# Side-chain changes in a minibinder against a Citrobacter LuxR-family transcriptional regulator

Target sequence: MNIVIRSDDTYYKMGLIALLTNFLHNTCQQRTLTFADYQAENISDAQIIITVLRPGEMYLCHPELLNVAPKLMVGIVETEHMPARSALPDCLKQIVLIPQDATVAEISSVIKYHWLRKQNEEPVRGEQDCAGCTHRMFSERQGRMLELLLAGLSSRQVGEQMNIAQKTVLAHRQALLHKFRLRTNCELMRFLLAMQQKKSTRLRGFLETGNEIEC

Starting binder sequence: MNFEKIKERIDKYKGSSTAIGYAVFAVFKDPEKYSKEFLIDFLEKMLERKDLLTEDEIKFIKKLLEEIKKQ

Co-folded model of the target and the binder:
């Protein structure tokens, strides 16, 4: 059984591996468990995908999750950032959401319930693309501002670079916080860094320029 | 290092309520596999994530850390 876990917290990931190993040993027929890195080839071969979604990430397209057919896809989110299911992009429509502060008993119960139900069903292939998806995007102006913020510029310095008032930069920052349901500038910066770490072109892939920025 | 007392304490704590707390159980099931320095660093880093731990788990981790540092 192939399991893939995406988490930036090494110890949270260790805890998930330990509880899944114990749960699957006690609940299912004895199976060899393989935990693989969060990479495209491993994701396409996985029966269980678990992703820890940081604030804002649940509103983006996840191209690595398009065209995959796991038996179970789980998203772990901070309780304050739990999304409405209607706000999820198509690549996450079948995802089972669990609060990050959920107990081991709660995590195990949810996974057991959904795993047992899906044993008797054909895997549903996630075939959607980003072209018709309701995932949230950056405007070209927002993208440029975000690149300057990531470069370490203050809102005043960003205003100077973009030839706009500092209060206009602050208003754009507030609009981005609202768009991705982020509570603080710290959350915004962590969200932007996480996007940058995925690919250097990730921010450009979310710009609202021309026909379709690939996700 | 007295691993018997640590193992007894872990057996009593079996059934941790959080995923991060369950990582403590997984590591301390076989503490002999790890250096003292690793166990101290591991527990200190777990306590940096108090936002994901219960009060009982925090107390338990602090007590483990004290026991390891004494040896």
């Amino acid at each position: 059984m192939n399991i893939v876990i995406r988490s930036d917290d090494t110890y949270y990931k260790m805890g998930l591996i330990a509880l899944l190993t114990n749960f699957l040993h006690n609940t299912c027929q004895q199976r060899t468990l393989t935990f693989a890195d969060y990479q495209a080839e491993n994701i396409s071969d996985a029966q269980i995908i678990i992703t820890v979604l940081r604030p804002g990430e649940m509103y983006l397209c996840h191209p690595e999750l398009l065209n995959v057919a796991p038996k179970l896809m789980v998203g772990i989110v901070e309780t304050e950032h739990m999304p409405a299911r209607s706000a999820l992009p198509d690549c996450l429509k079948q995802i089972v959401l669990i609060p990050q502060d959920a107990t081991v008993a709660e995590i195990s119960s949810v996974i057991k319930y959904h795993w047992l139900r899906k044993q008797n069903e054909e895997p549903v292939r996630g075939e959607q693309d980003c072209a018709g998806c309701t995932h949230r995007m950056f405007s070209e102006r927002q993208g440029r501002m975000l690149e300057l913020l990531l470069a370490g510029l203050s809102s005043r310095q960003v205003g100077e670079q973009m030839n706009i008032a500092q209060k206009t930069v602050l208003a754009h920052r507030q609009a981005l916080l609202h768009k991705f349901r982020l509570r603080t500038n710290c959350e915004l910066m962590r969200f932007l860094l996480a996007m940058q770490q995925k690919k250097s072109t990730r921010l450009r892939g979310f710009l609202e320029t021309g026909n379709e920025i690939e996700c | 290092m007295n691993f018997e007392k640590i193992k007894e304490r872990i057996d009593k704590y079996k059934g941790s309520s959080t995923a991060i707390g369950y990582a403590v159980f997984a590591v301390f099931k076989d503490p002999e596999k790890y250096s003292k320095e690793f166990l101290i660093d591991f527990l200190e880093k777990m306590l940096e994530r108090k936002d994901l731990l219960t009060e009982d788990e925090i107390k338990f981790i602090k007590k483990l850390l004290e026991e390891i540092k004494k040896q």

All structures and binding effects described here were predicted by computation, not measured in a laboratory.

## Mutant 1

The binder changes were serine 17 to glutamine, threonine 18 to alanine and phenylalanine 42 to tryptophan. In a loop, Ser17 had made a backbone-to-backbone hydrogen bond with target Val104, which Thr18 grazed. Phe42, in helix 3, had rested against target Tyr11 and Met14.

The predicted complex appeared far less stable than with the starting design, which remained the parent sequence. No reliable binding position emerged, and no single change could be blamed.

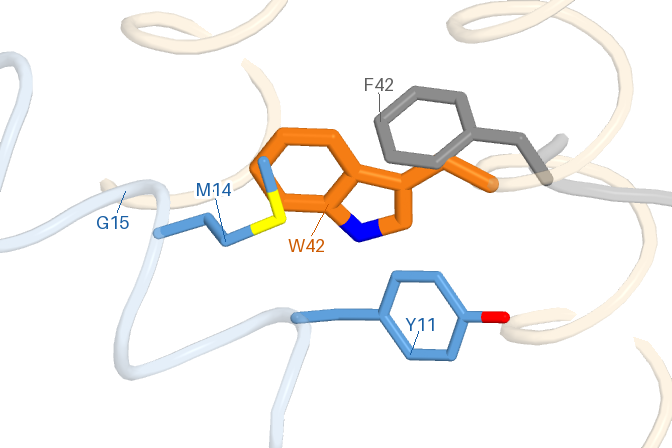
Phenylalanine 42 to tryptophan beside target Tyr11, Met14 and Gly15, with the old side chain gray, the new one orange and target residues blue. These views use one predicted model apiece and draw its polar contacts as dashes; the text counts only contacts that most of the models share.

## Mutant 2

Binder threonine 18 to tryptophan altered only the loop residue that grazed target Val104.

Predicted binding worsened sharply. The mutant could not be placed with confidence, perhaps because the large indole ring lacked room.

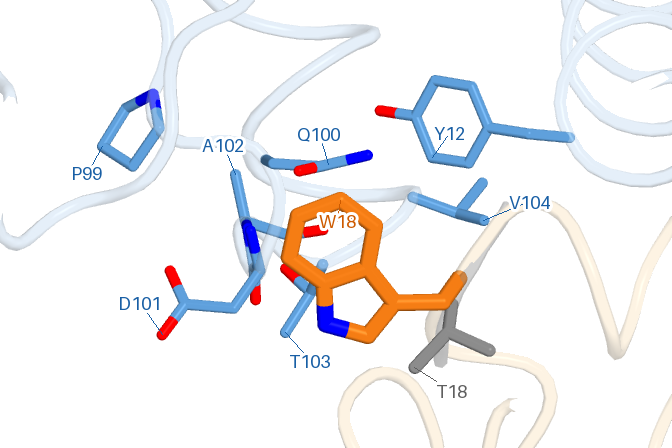
Threonine 18 to tryptophan, overlaid on the earlier design's pose, near target Asp101, Ala102, Thr103 and Val104.

## Mutant 3

Binder isoleucine 20 to lysine replaced a helix 2 residue that had leaned on target Tyr12.

This was a large upgrade to predicted binding, and the mutant became the parent sequence. Lys20 touched target Asp9, Tyr11 and Tyr12 and formed a salt bridge with Asp9. Lysine probably suited the site because its hydrocarbon stem could lie against aromatic rings while its charged tip reached the acid. Binder Ala19 also gained contact with target Leu16, and binder Arg49 bridged to target Asp8, though it came close to the target's positively charged Arg54.

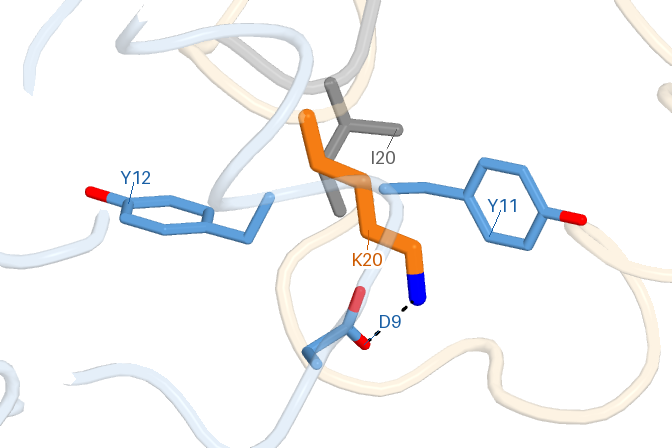
Isoleucine 20 to lysine beside target Asp9, Tyr11 and Tyr12.

## Mutant 4

The binder changes were alanine 23 to arginine, phenylalanine 42 to leucine and arginine 49 to tyrosine. Ala23, in helix 2, had touched target Met14, as had Phe42, which also met Tyr11. Loop residue Arg49 had engaged target Asp8 through a salt bridge and a hydrogen bond to its backbone.

Binding was expected to be much weaker than with the parent sequence. No dependable arrangement emerged. A long, charged arginine may have fitted poorly against Met14, but its effect was not isolated.

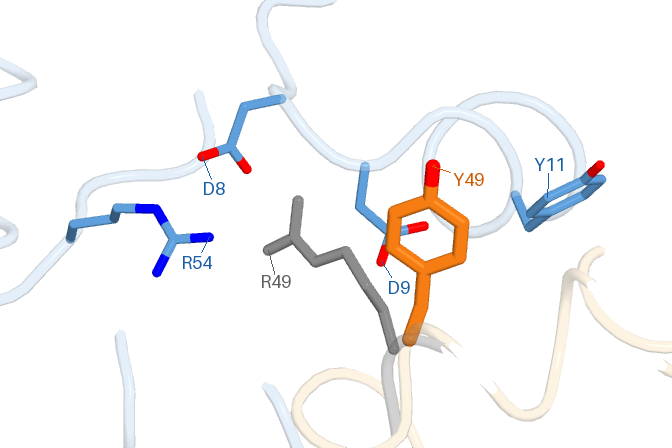
Arginine 49 to tyrosine, overlaid on the earlier design's pose, near target Asp8, Asp9, Tyr11 and Arg54.

## Mutant 5

The binder changes were tyrosine 22 to aspartate, phenylalanine 42 to methionine and methionine 46 to glutamate. Tyr22, in helix 2, had covered target Ala18, Leu19 and Val104. From helix 3, Phe42 had met target Tyr11 and Met14, and Met46 had met Tyr11.

Predicted affinity decreased greatly relative to the parent sequence, and the binding position became uncertain. Burying acids against largely nonpolar surfaces is costly, which offered a plausible explanation for the combined loss.

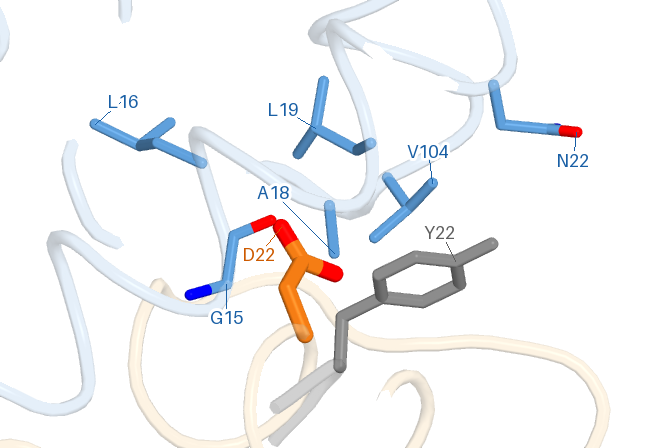
Tyrosine 22 to aspartate, overlaid on the earlier design's pose, near target Ala18, Leu19 and Val104.

## Mutant 6

Binder threonine 18 to histidine replaced a loop residue that, in the parent sequence, brushed target Asp101, Ala102 and Val104.

The change was predicted to reduce affinity greatly. His18 hydrogen-bonded to the backbone of target Asp101 and touched Asp101 and Thr103. However, three binder contacts disappeared: Ala19 against target Leu16, Lys20 packing against target Asp9, and the Arg49 salt bridge to target Asp8. Accommodating a ring here may have shifted the binder, at a cost the new bond could not repay.

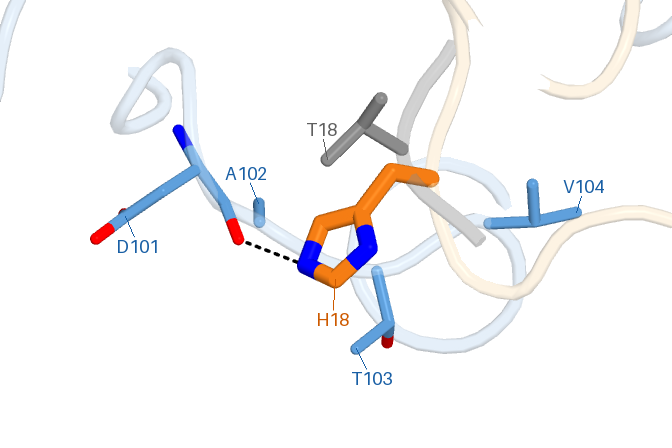
Threonine 18 to histidine beside target Asp101, Ala102, Thr103 and Val104.

## Mutant 7

Binder alanine 26 to serine added a hydroxyl to a helix 2 residue that just reached target Ala18.

The modelled complex appeared about as stable as before, and the parent sequence stayed. Ser26 lightly touched target Met14 and Ala18, while binder Arg49 lost its bridge to target Asp8. Position 26 seemed peripheral enough to accept either small residue.

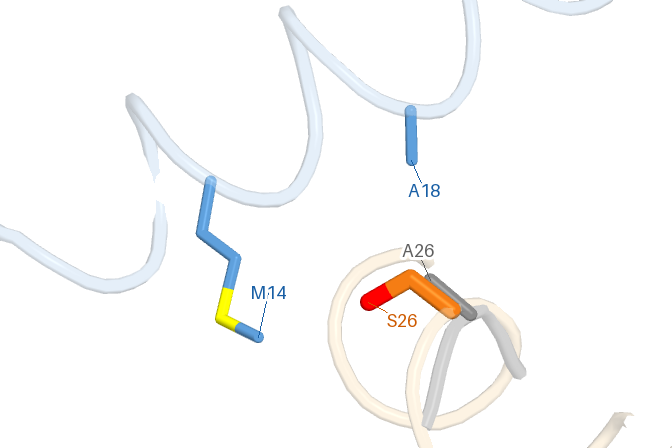
Alanine 26 to serine beside target Met14 and Ala18.

## Mutant 8

The binder changes were threonine 18 to tryptophan, phenylalanine 42 to asparagine and aspartate 51 to histidine. Thr18 had skimmed the target loop around Ala102, Phe42 had met target Tyr11 and Met14, and loop residue Asp51 had no consistent partner.

Predicted binding worsened greatly, with no trustworthy placement. Trp18 had already been damaging alone, so this said little about the other changes.

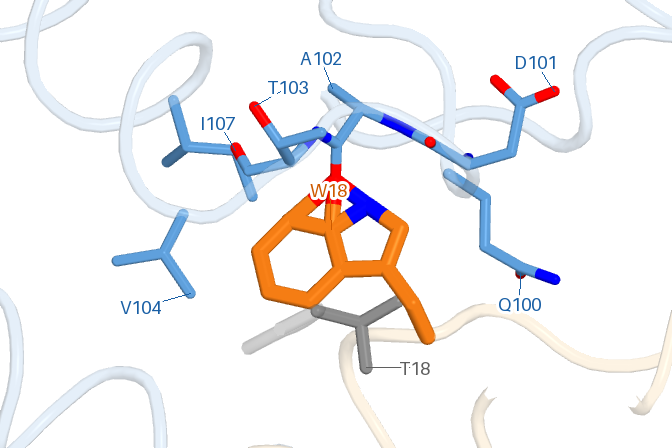
Threonine 18 to tryptophan near target Gln100, Asp101, Ala102, Thr103 and Val104.

## Mutant 9

Binder leucine 52 to methionine altered a loop residue lying against target Asp9, Tyr12 and Gln100.

This was roughly neutral for predicted binding and was not kept. Met52 retained the same partners, although binder Arg49 lost its bridge to target Asp8. One medium-sized nonpolar chain apparently served as well as another.

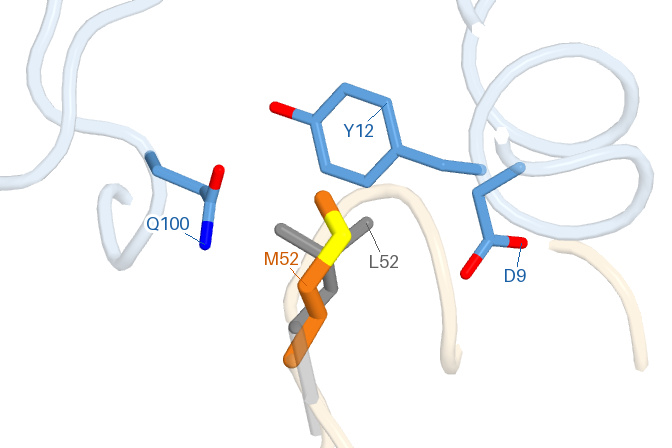
Leucine 52 to methionine beside target Asp9, Tyr12 and Gln100.

## Mutant 10

Binder alanine 19 to valine enlarged a helix 2 residue nestled against target Tyr12 and Leu16.

Binding was expected to be neither stronger nor weaker, so the parent sequence stayed. Val19 additionally reached target Gly15, Leu19 and Ile107, and a few contacts formed elsewhere. But binder Lys20 lost its packing against target Asp9 and Tyr11, and binder Arg49 lost its bridge to target Asp8. Gains and losses may have cancelled.

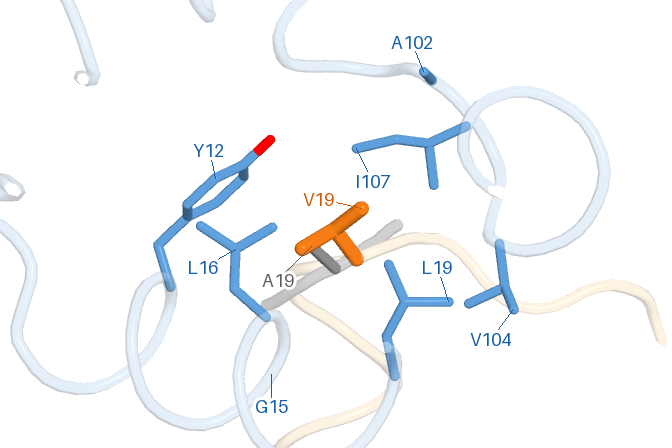
Alanine 19 to valine among target Tyr12, Gly15, Leu16, Leu19 and Ile107.

## Mutant 11

The binder changes were serine 17 to lysine, methionine 46 to valine and leucine 52 to lysine. Ser17 had bonded through its backbone to target Val104, Met46 had touched target Tyr11, and Leu52 had met target Asp9, Tyr12 and Gln100.

Predicted affinity increased, and this mutant became the parent sequence. Lys17 preserved the backbone bond, and Val46 still touched target Tyr11. Lys52 kept leucine's partners and added a salt bridge to target Asp8, while binder Arg49 no longer sat close to target Arg54. Better charge matching was a plausible cause, though no change was tested alone.

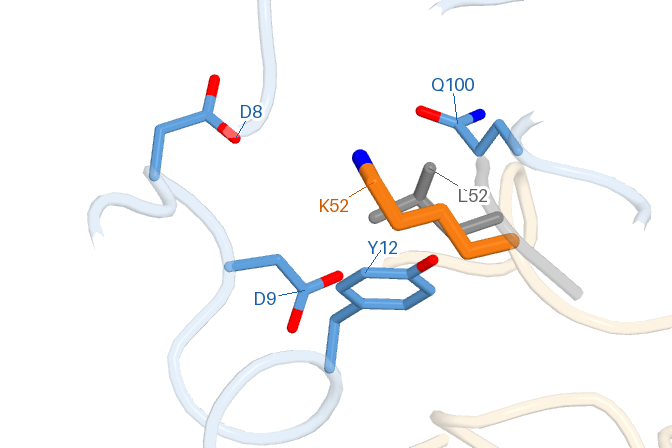
Leucine 52 to lysine beside target Asp8, Asp9, Tyr12 and Gln100.

## Mutant 12

Binder lysine 20 to phenylalanine replaced the helix 2 residue that bridged to target Asp9 and lay against Tyr11 and Tyr12.

The change was predicted to reduce affinity greatly. Phe20 touched the same residues but could not form the salt bridge. Among other shifts, binder Ala19 lost target Leu16, and binder Phe42 lost target Met14. Together with the earlier isoleucine, this suggested that position 20 needed charge as well as packing.

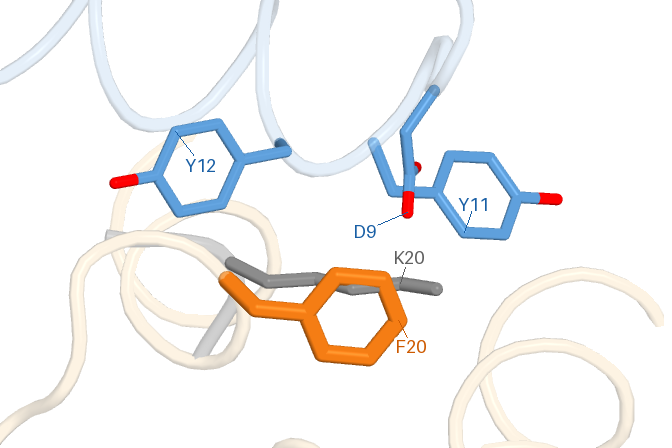
Lysine 20 to phenylalanine beside target Asp9, Tyr11 and Tyr12.

## Mutant 13

Binder arginine 49 to asparagine shortened a loop residue that bridged to target Asp8 and Asp9 and hydrogen-bonded to the Asp8 backbone.

The predicted complex appeared about as stable as with the parent sequence, which was retained. Asn49 only grazed target Asp9. The contacts did not explain this tolerance, though binder Lys20 and Lys52 may already have satisfied the acidic loop.

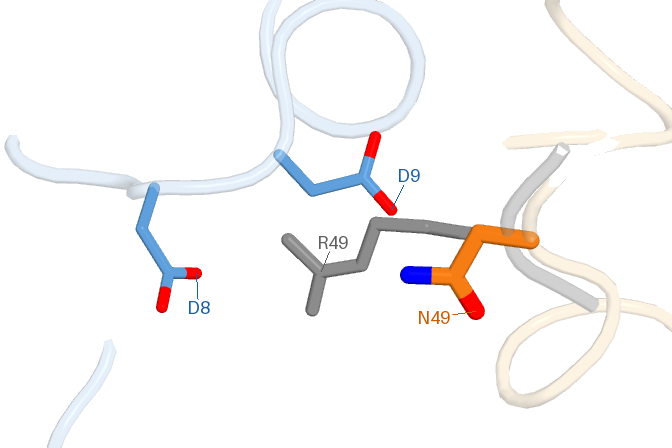
Arginine 49 to asparagine beside target Asp8 and Asp9.

## Mutant 14

Binder lysine 52 to aspartate reversed the charge of a loop residue that bridged to target Asp8 and touched Asp9, Tyr12 and Gln100.

Predicted binding worsened. Asp52 kept its packing only against target Gln100 and sat near the similarly charged Asp9. Binder Lys20 also lost its packing against that aspartate. Repulsion, a lost salt bridge and shorter reach probably all contributed.

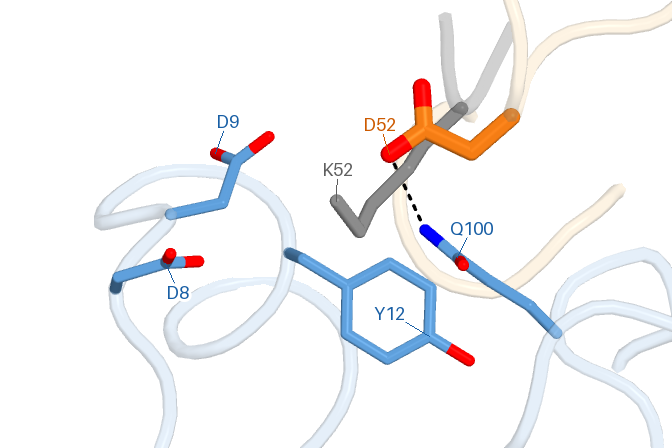
Lysine 52 to aspartate beside target Asp8, Asp9, Tyr12 and Gln100.

## Mutant 15

Binder alanine 19 to tyrosine introduced a ring where a helix 2 methyl group had touched target Tyr12 and Leu16.

This was a large downgrade to predicted binding, with no convincing placement on the target. A space that had accepted valine was probably too tight for tyrosine.

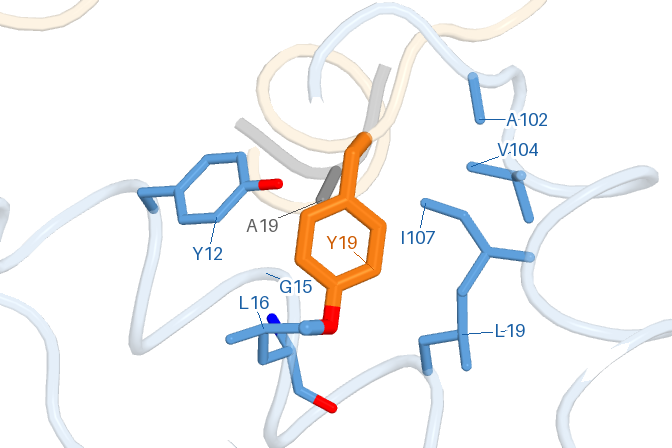
Alanine 19 to tyrosine among target Tyr12, Gly15, Leu16, Leu19, Val104 and Ile107.

## What the predictions favored

The best design was mutant 11, carrying Lys17, Lys20, Val46 and Lys52. It had a confidently modelled interface and far better predicted binding than the starting design.

Final binder sequence: MNFEKIKERIDKYKGSKTAKGYAVFAVFKDPEKYSKEFLIDFLEKVLERKDKLTEDEIKFIKKLLEEIKKQ

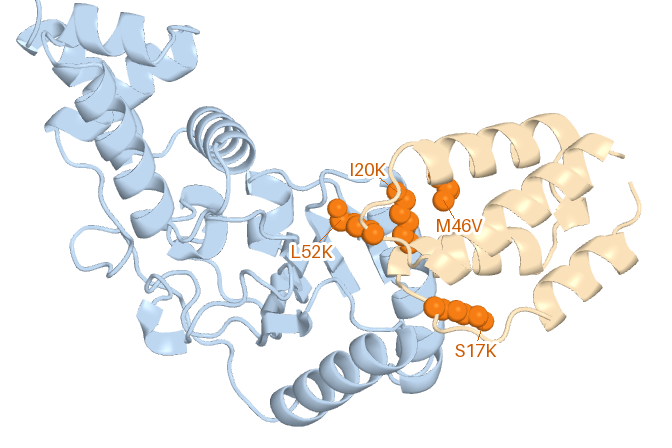
The final complex, with the target pale blue, the binder pale orange and side chains differing from the start shown as orange spheres.

The predictions favored long, positive side chains facing target Asp8 and Asp9. The clearest case was binder Lys20, where isoleucine and phenylalanine fared much worse. Binder position 52 suited lysine and disfavored aspartate, whereas Arg49 was replaceable by asparagine.

Beside these charges lay a largely nonpolar interface. Binder Tyr22 covered target Ala18, Leu19 and Val104; binder Ala23 and Phe42 met target Met14; and binder Phe42, Lys45 and Val46 lay against target Tyr11. Every mutant altering binder position 22, 23 or 42 fared far worse, but each carried several changes, so keeping those residues was only a cautious preference.

Near target Val104, the favored binder kept its backbone hydrogen bond at position 17, threonine at 18, and alanine or valine at 19. The main things the predictions disfavored were rings at binder positions 18 and 19, loss of the positive charge at 20, and added negative charge facing the target's acidic loop.